Side-chain replacements in a minibinder against 2-oxoglutarate ferredoxin oxidoreductase subunit delta

A helical tyrosine, surrounded by binder side chains, marked the centre of the modelled site on the target, the delta subunit of a bacterial 2-oxoglutarate ferredoxin oxidoreductase. All structures and outcomes were computed, and none was tested by experiment.

Target sequence: MGKVRPRFAVYVDVERCKGCGLCVSACPHGSLVLSEGYNAKGYHPAEFVNPEACKGCAFCAYMCPDVVLTIVREEVPLRA

Starting binder, 79 residues: PSVADLIDRFLALNEEVRKNGSSEAKRAMLDAIHELPRAMEDEGYMEVQLEMMAKRPSGEFSHEEMIEILLELKDYVQQ

Co-folded model of the target and the binder:
């Protein structure tokens, strides 16, 4: 049984992220965290961890001063 | 404040943070961003924004495209 609803995902440019945490604070549903790892610049980049909680509101992307977030609409399954 | 007023305030703060990155501007933007999504949910505009995003032919939304969506929402709210 294929139950697919329109959903959104957040992609992070890990190497450009400075780990300021603003996107994490902006997300009301807890879809983002700061990673425990480091990128090449020594920051903890943001990580999208809870896709079922994401509503596609895009406030994380609005908030990012470095423009490192992209909101992606998932494909609607049209398999007939 | 109306949803349109909150959108305007958010956009102004977003530009200030991008230009200057001051701690004060970032704090003000965090405060404003919590008010806006709450107001949008209370007024039913969150679903309107999602419909606008679903209608776009591209399935990828950069920051610039999301700003365009937010501006379209402001126009919708002000009908």
């Amino acid at each position: 049984m294929g139950k697919v609803r329109p959903r959104f995902a957040v992609y992070v440019d890990v190497e450009r992220c400075k780990g300021c945490g603003l996107c994490v604070s902006a997300c009301p549903h807890g879809s983002l965290v700061l990673s425990e790892g480091y990128n090449a610049k020594g920051y903890h980049p943001a990580e999208f961890v809870n896709p079922e909680a994401c509503k596609g509101c895009a406030f994380c992307a609005y908030m990012c001063p470095d423009v490192v977030l992209t909101i992606v609409r998932e494909e609607v399954p049209l398999r007939a | 404040p109306s949803v349109a007023d909150l959108i305007d305030r958010f956009l102004a703060l977003n530009e200030e943070v991008r230009k200057n990155g001051s701690s004060e501007a970032k704090r003000a933007m965090l405060d404003a961003i919590h008010e806006l999504p709450r107001a949008m949910e209370d007024e039913g505009y969150m679903e309107v924004q999602l419909e606008m995003m679903a209608k776009r032919p591209s399935g990828e939304f950069s920051h610039e495209e999301m700003i365009e969506i937010l501006l379209e929402l402001k126009d919708y709210v002000q009908q």

That tyrosine, target Tyr62, met Phe10 and Asn14 of binder helix 1 and His63, Met66, Ile67 and Leu70 of helix 4. Helices 2 and 3 covered target Phe59, and the following loop formed backbone hydrogen bonds with target strand residues Ile71 and Arg73. Each mutant was made from, and compared with, the best design so far; replacements were carried forward only where stated.

(1) Leu30Ile with Leu36Met, both in binder helix 2, left predicted binding essentially unchanged. Isoleucine kept the contact with target Leu22 and added Met63, while methionine lay against target Phe59 as leucine had. Both exchanges preserved nonpolar side chains on a nonpolar surface, which may explain the tolerance.

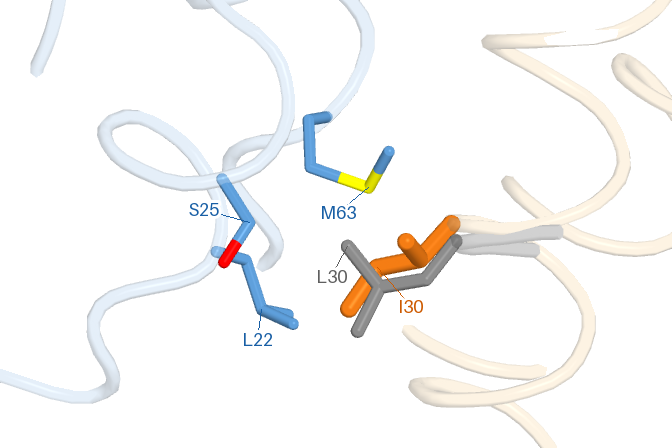
Leu30Ile near target Leu22, Ser25 and Met63, with the old side chain gray, the new one orange and target residues blue. Here and below, any dashes link polar atoms that lie close in one sampled model; the discussion ignores those that don't recur across predictions.

(2) Lys26Leu, in helix 2, was predicted to be harmless but brought no gain. Lysine had only grazed target Leu22, whereas leucine settled against it. Extra hydrophobic contact at this spot apparently counted for little.

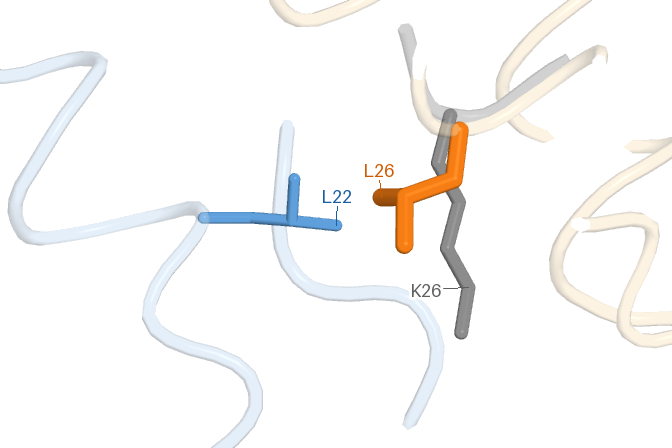
Lys26Leu beside target Leu22.

(3) Pro37Gln with Leu50Asp was predicted to stabilize the complex, and both were kept. In helix 2, glutamine retained contact with target Phe59 and reached Pro28. In helix 3, aspartate traded leucine's packing against target Phe8 and Gly56 for a salt bridge to Arg73. Charge pairing and the removal of a proline from a helix were both plausible benefits, but could not be separated.

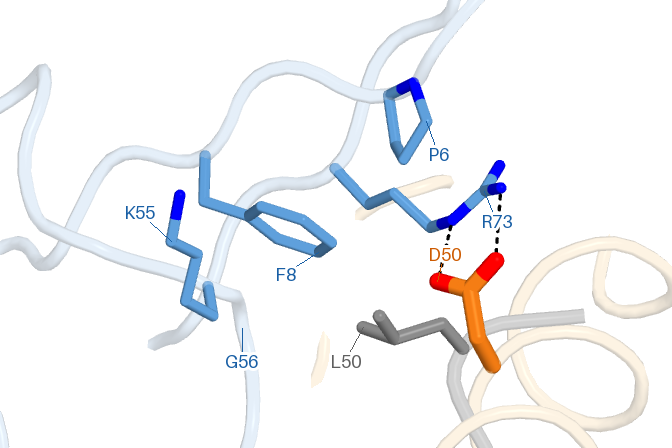
Leu50Asp with target Pro6, Phe8, Lys55, Gly56 and Arg73.

(4) Gly59Lys, in the loop after helix 3, made no appreciable difference to the score. The hydrogen bond to target Arg73 persisted, as was reasonable for a bond joining two backbones. Lysine added no contact, and binder Phe61 stopped packing against target Ile71.

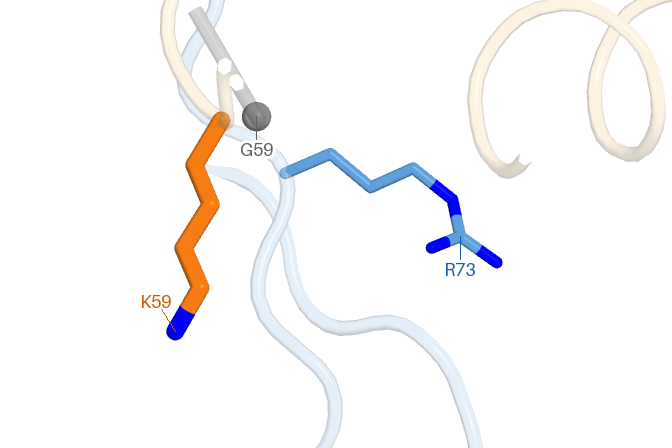
Gly59Lys beside target Arg73.

(5) Leu30Phe with Ile67Ala gave a poorer predicted binder. Leucine had touched target Leu22, Ser25, Ala26 and Met63; phenylalanine lost Ala26, and nearby binder Ile33 parted from target Tyr62. Position 67, in helix 4, only brushed that tyrosine before and after. The rigid ring may have shifted helix 2, or alanine may have loosened the binder's own packing.

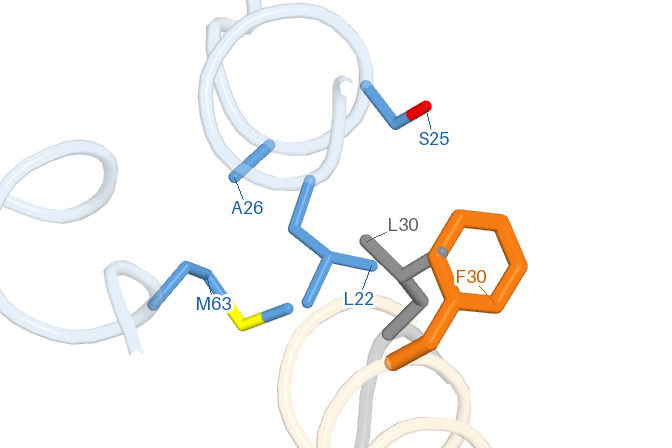
Leu30Phe with target Leu22, Ser25, Ala26 and Met63.

(6) Asp50Leu with His63Gln was level with the best design so far by the score. Leucine regained target Phe8 and Gly56 at the expense of the Arg73 salt bridge. In helix 4, histidine had hydrogen-bonded to the target backbone at Ala61, and glutamine extended this to Tyr62 and Cys64. A loss at one position may have offset a gain at the other.

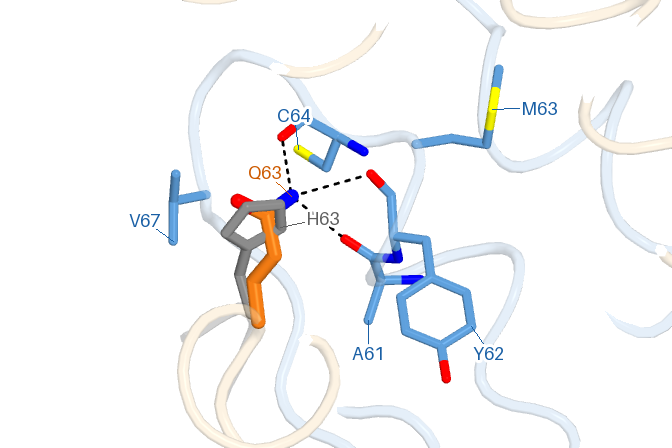
His63Gln with target Ala61, Tyr62, Met63, Cys64 and Val67.

(7) Leu30Phe with Leu70Trp was predicted to destabilize the complex. Phenylalanine lost target Leu22, and binder His34 lost its hydrogen bond to target Ser25. Tryptophan, in helix 4, kept leucine's contact with target Tyr62, reached Cys57 and Phe59, and bonded to the Cys57 backbone. Despite these additions, the larger rings may have crowded the interface; neither was tested alone.

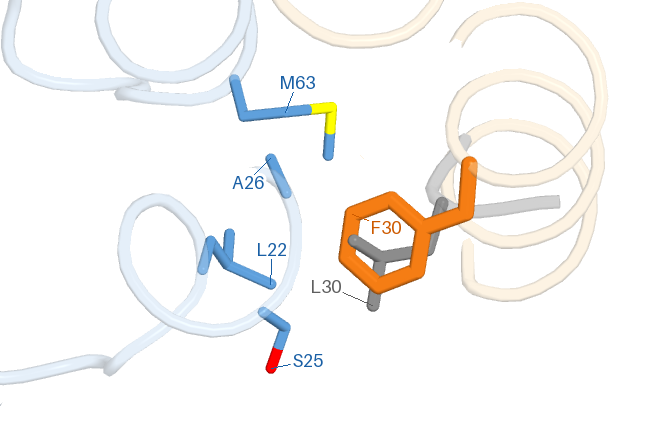
Leu30Phe facing target Leu22, Ser25, Ala26 and Met63.

(8) With Asn14Arg and His63Gln, predicted binding was stronger, and this mutant became the best design so far. Arginine, in helix 1, preserved asparagine's hydrogen bond to the backbone of target Tyr62. Glutamine gave up histidine's packing against that tyrosine but bonded to the target backbone at Cys64 as well as Ala61. Its flexible amide seemed suited to these exposed backbone groups, although arginine could also have contributed.

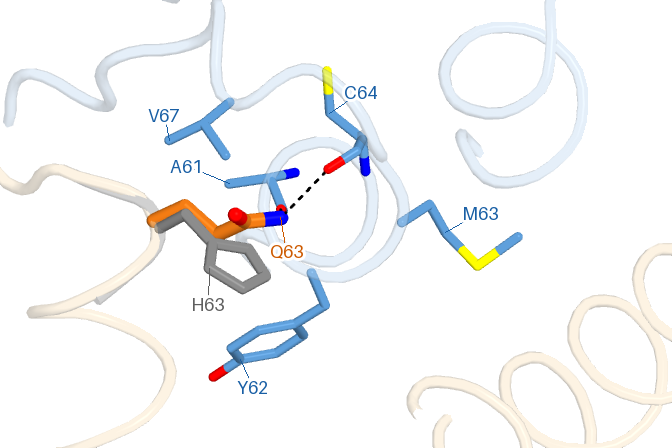
His63Gln among target Ala61, Tyr62, Met63, Cys64 and Val67.

(9) Ile67Gln with Leu70Phe, both in helix 4, was predicted to be neutral. Glutamine made only glancing contact with target Tyr62, where isoleucine had packed in the best design so far, while phenylalanine took over leucine's contact with the same ring. Close packing from position 67 thus appeared dispensable in this pairing.

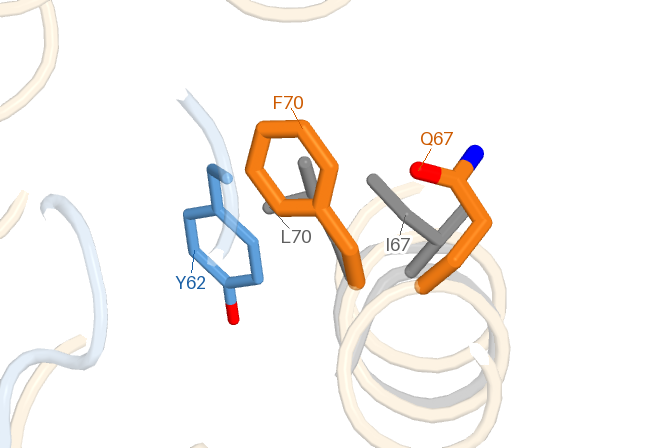
Leu70Phe and Ile67Gln around target Tyr62.

(10) Leu30Tyr with Leu70Phe yielded a comparable predicted binder. Tyrosine kept target Ser25 but lost Ala26 and Met63, and phenylalanine again rested on target Tyr62. Binder Arg14 and Gln63 gained hydrogen bonds to the target backbone, possibly compensating for the reduced packing.

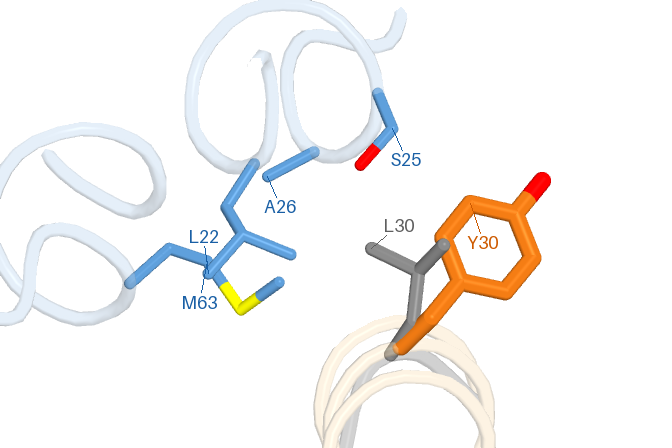
Leu30Tyr with target Leu22, Ser25, Ala26 and Met63.

(11) After Arg14Tyr and Leu30Ala, predicted binding stayed about the same. The hydrogen bond from position 14 moved along the target backbone from Tyr62 to Cys64. Alanine lost target Ala26 and scarcely reached Ser25 and Met63, suggesting that leucine's packing there was not a mainstay of the interface.

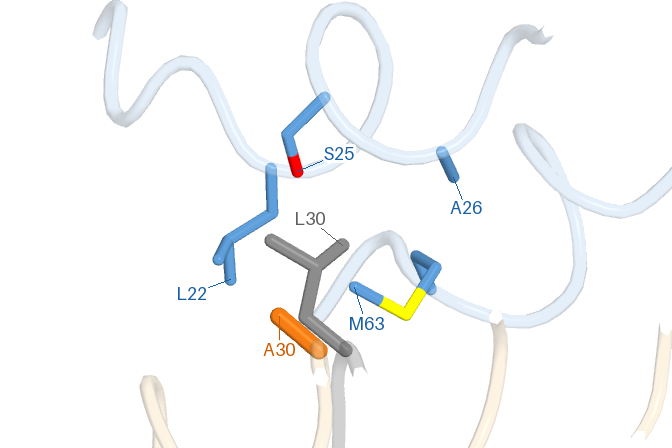
Leu30Ala with target Leu22, Ser25, Ala26 and Met63.

(12) Leu30Val with Phe61Tyr was neither superior nor inferior by the score. The shorter valine lost target Ala26, which binder Ile33 picked up. In the loop, tyrosine preserved phenylalanine's backbone bond and packing with target Ile71 and also touched Arg73, consistent with one aromatic ring standing in for another.

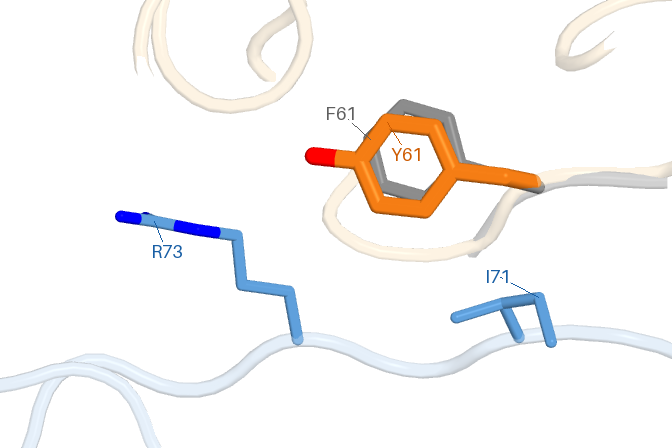
Phe61Tyr beside target Ile71 and Arg73.

(13) Glu60Leu with Met66Trp was predicted to be harmful. In the loop, leucine lay against target Thr70 and Val72, which glutamate had only skimmed. Tryptophan, in helix 4, kept methionine's contacts with target Ala58 and Tyr62 and extended to Ile71, against which binder Phe61 no longer packed. The bulky indole may have fitted poorly here, though a cost from losing the glutamate could not be excluded.

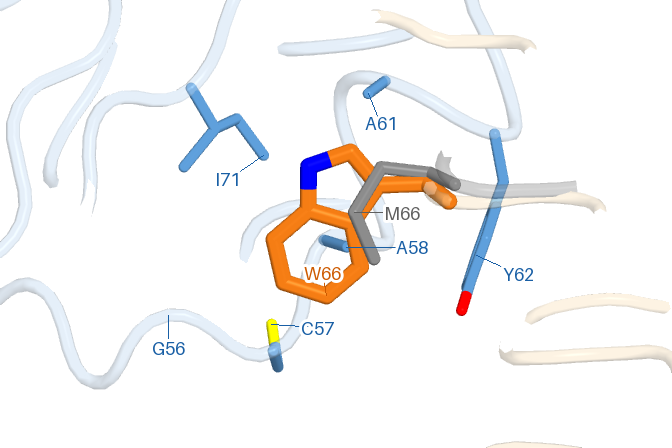
Met66Trp with target Gly56, Cys57, Ala58, Ala61, Tyr62 and Ile71.

(14) With Arg14Trp and Phe61Gln, predicted binding was weaker. Tryptophan kept the bond to target Tyr62, added one to Cys64 and touched Met63, while glutamine maintained phenylalanine's contacts with target Ile71. These local contacts did not explain the decline. Elsewhere, binder Asp50 lost its salt bridge to target Arg73, a possible indirect cause.

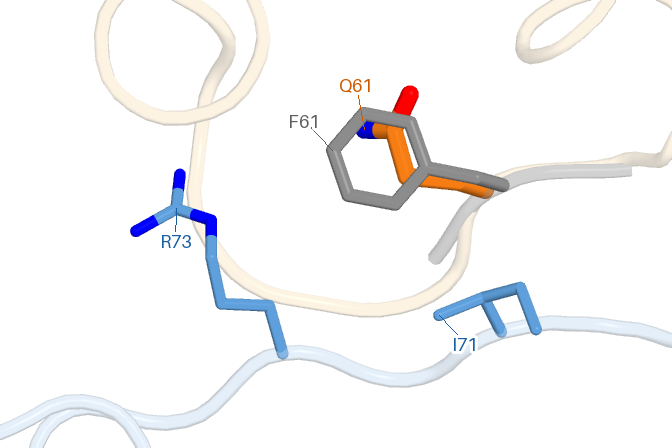
Phe61Gln beside target Ile71 and Arg73.

(15) Phe10Glu with Met66Phe was predicted to destabilize the complex severely. Binder Phe10 had lain against target Tyr62 and Met63, and binder Met66 against target Ala58 and Tyr62. The mutant could not be placed reliably on the target, so its contacts were unknown. Burying a carboxylate, forcing a rigid ring into methionine's space, or both may have disrupted the packing around the tyrosine.

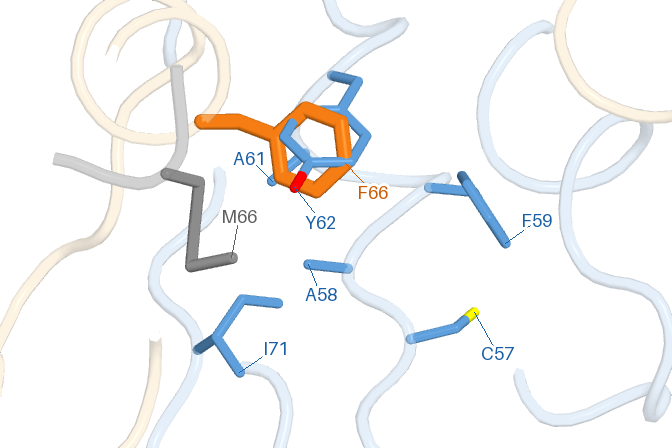
Met66Phe, with the mutant laid onto the earlier design's pose, near target Cys57, Ala58, Phe59, Ala61, Tyr62 and Ile71.

(16) Leu30His with His34Tyr, a turn apart in helix 2, was predicted to be neither helpful nor harmful. Of leucine's partners, histidine retained only target Met63. Tyrosine forfeited the hydrogen bond to the backbone of target Ser25 and found no lasting contact. This stretch of the target again seemed undemanding.

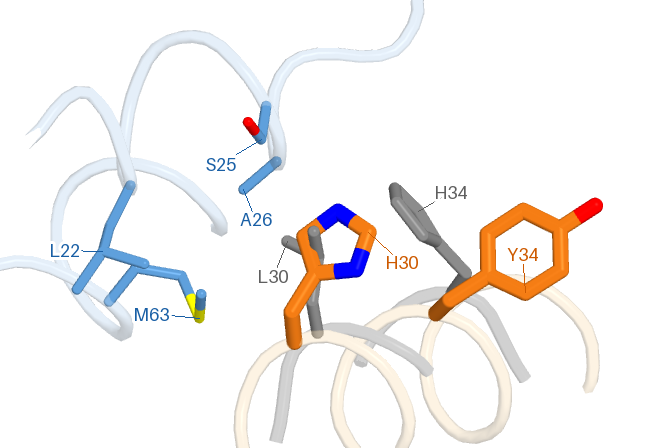
Leu30His and His34Tyr with target Leu22, Ser25, Ala26 and Met63.

(17) Ile33Thr with Glu51Ser was superior by the score, and both were carried forward. Threonine, in helix 2, kept target Phe59 but gave up Tyr62 and Met63; position 51, in helix 3, had no persistent target contact in either form. Binder Phe10 and Leu36 gained packing against target Phe59, and binder Glu41 hydrogen-bonded to target His29. The smaller threonine may have let the helices settle differently, but the direct contacts did not account for the gain.

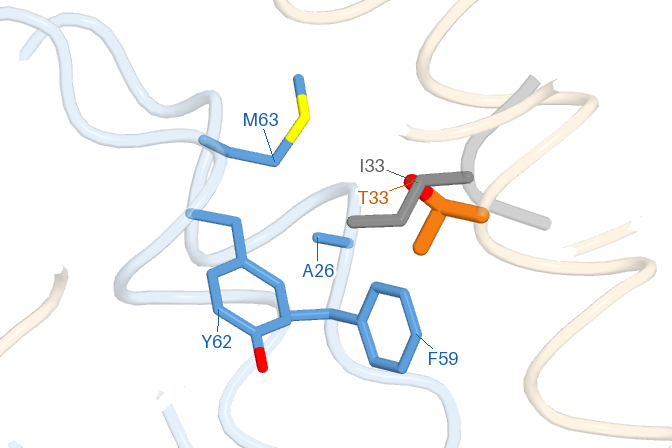
Ile33Thr with target Ala26, Phe59, Tyr62 and Met63.

(18) Gly59Lys, made on this new background, was predicted to be helpful and was retained. As in mutant 4, the backbone bond to target Arg73 remained and binder Phe61 lost its packing against target Ile71. The contacts did not explain why a formerly neutral replacement now helped; its value apparently depended on the intervening changes.

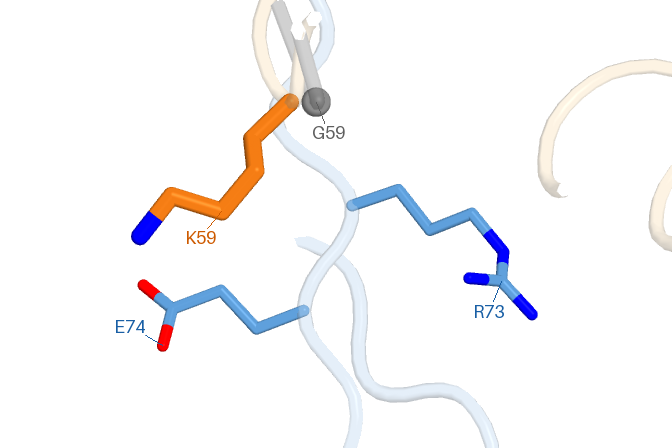
Gly59Lys beside target Arg73 and Glu74.

(19) Phe10Tyr with Gln37Arg produced a better predicted binder, and both were kept. Tyrosine lost target Phe59 but stayed against Tyr62 and hydrogen-bonded to its backbone, while binder Arg14 lost its own bond there. The new arginine retained packing against target Pro28 and Phe59, presumably through its long aliphatic stem, without glutamine's bond to the target Ala26 backbone. Adding a hydroxyl while preserving the ring was a plausible benefit, though neither replacement was isolated.

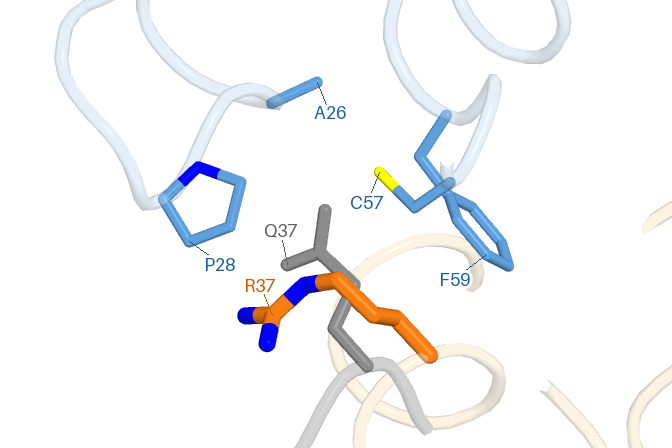
Gln37Arg with target Ala26, Pro28, Cys57 and Phe59.

Mutant 19 was the best design overall, with a confidently modelled interface and far stronger predicted binding than the start. It differed from the starting binder by Phe10Tyr, Asn14Arg, Ile33Thr, Pro37Arg, Leu50Asp, Glu51Ser, Gly59Lys and His63Gln.

Final sequence: PSVADLIDRYLALREEVRKNGSSEAKRAMLDATHELRRAMEDEGYMEVQDSMMAKRPSKEFSQEEMIEILLELKDYVQQ

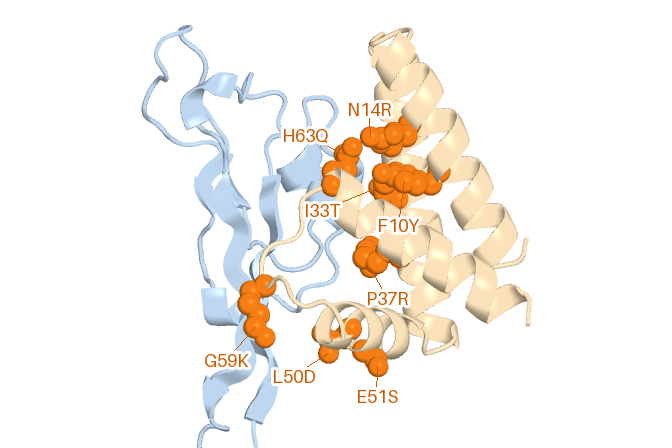
The final complex, with the target pale blue, the binder pale orange and side chains that differ from the start as orange spheres.

Taken together, the predictions favored a binder that enclosed target Tyr62 and Phe59 in largely nonpolar packing. Around the tyrosine, this meant an aromatic ring at binder position 10, flexible methionine at 66, and leucine or phenylalanine at 70. Around target Phe59, it meant small Thr33, hydrophobic Leu36 and Met40, and long glutamine or arginine at binder position 37. The favored polar contacts were a salt bridge from binder Asp50 to target Arg73, hydrogen bonds from binder Gln63 to the target backbone, and backbone pairing of binder Lys59 and an aromatic residue at 61 with the target strand.

Binder positions 26, 30 and 34 tolerated varied chemistry, although both mutants with phenylalanine at 30 fared worse. The predictions also disfavored mutants carrying tryptophan at 14, 66 or 70, despite their added contacts, and above all the combination of glutamate at 10 with phenylalanine at 66. Most of these preferences came from paired replacements and were therefore inferences about the individual positions.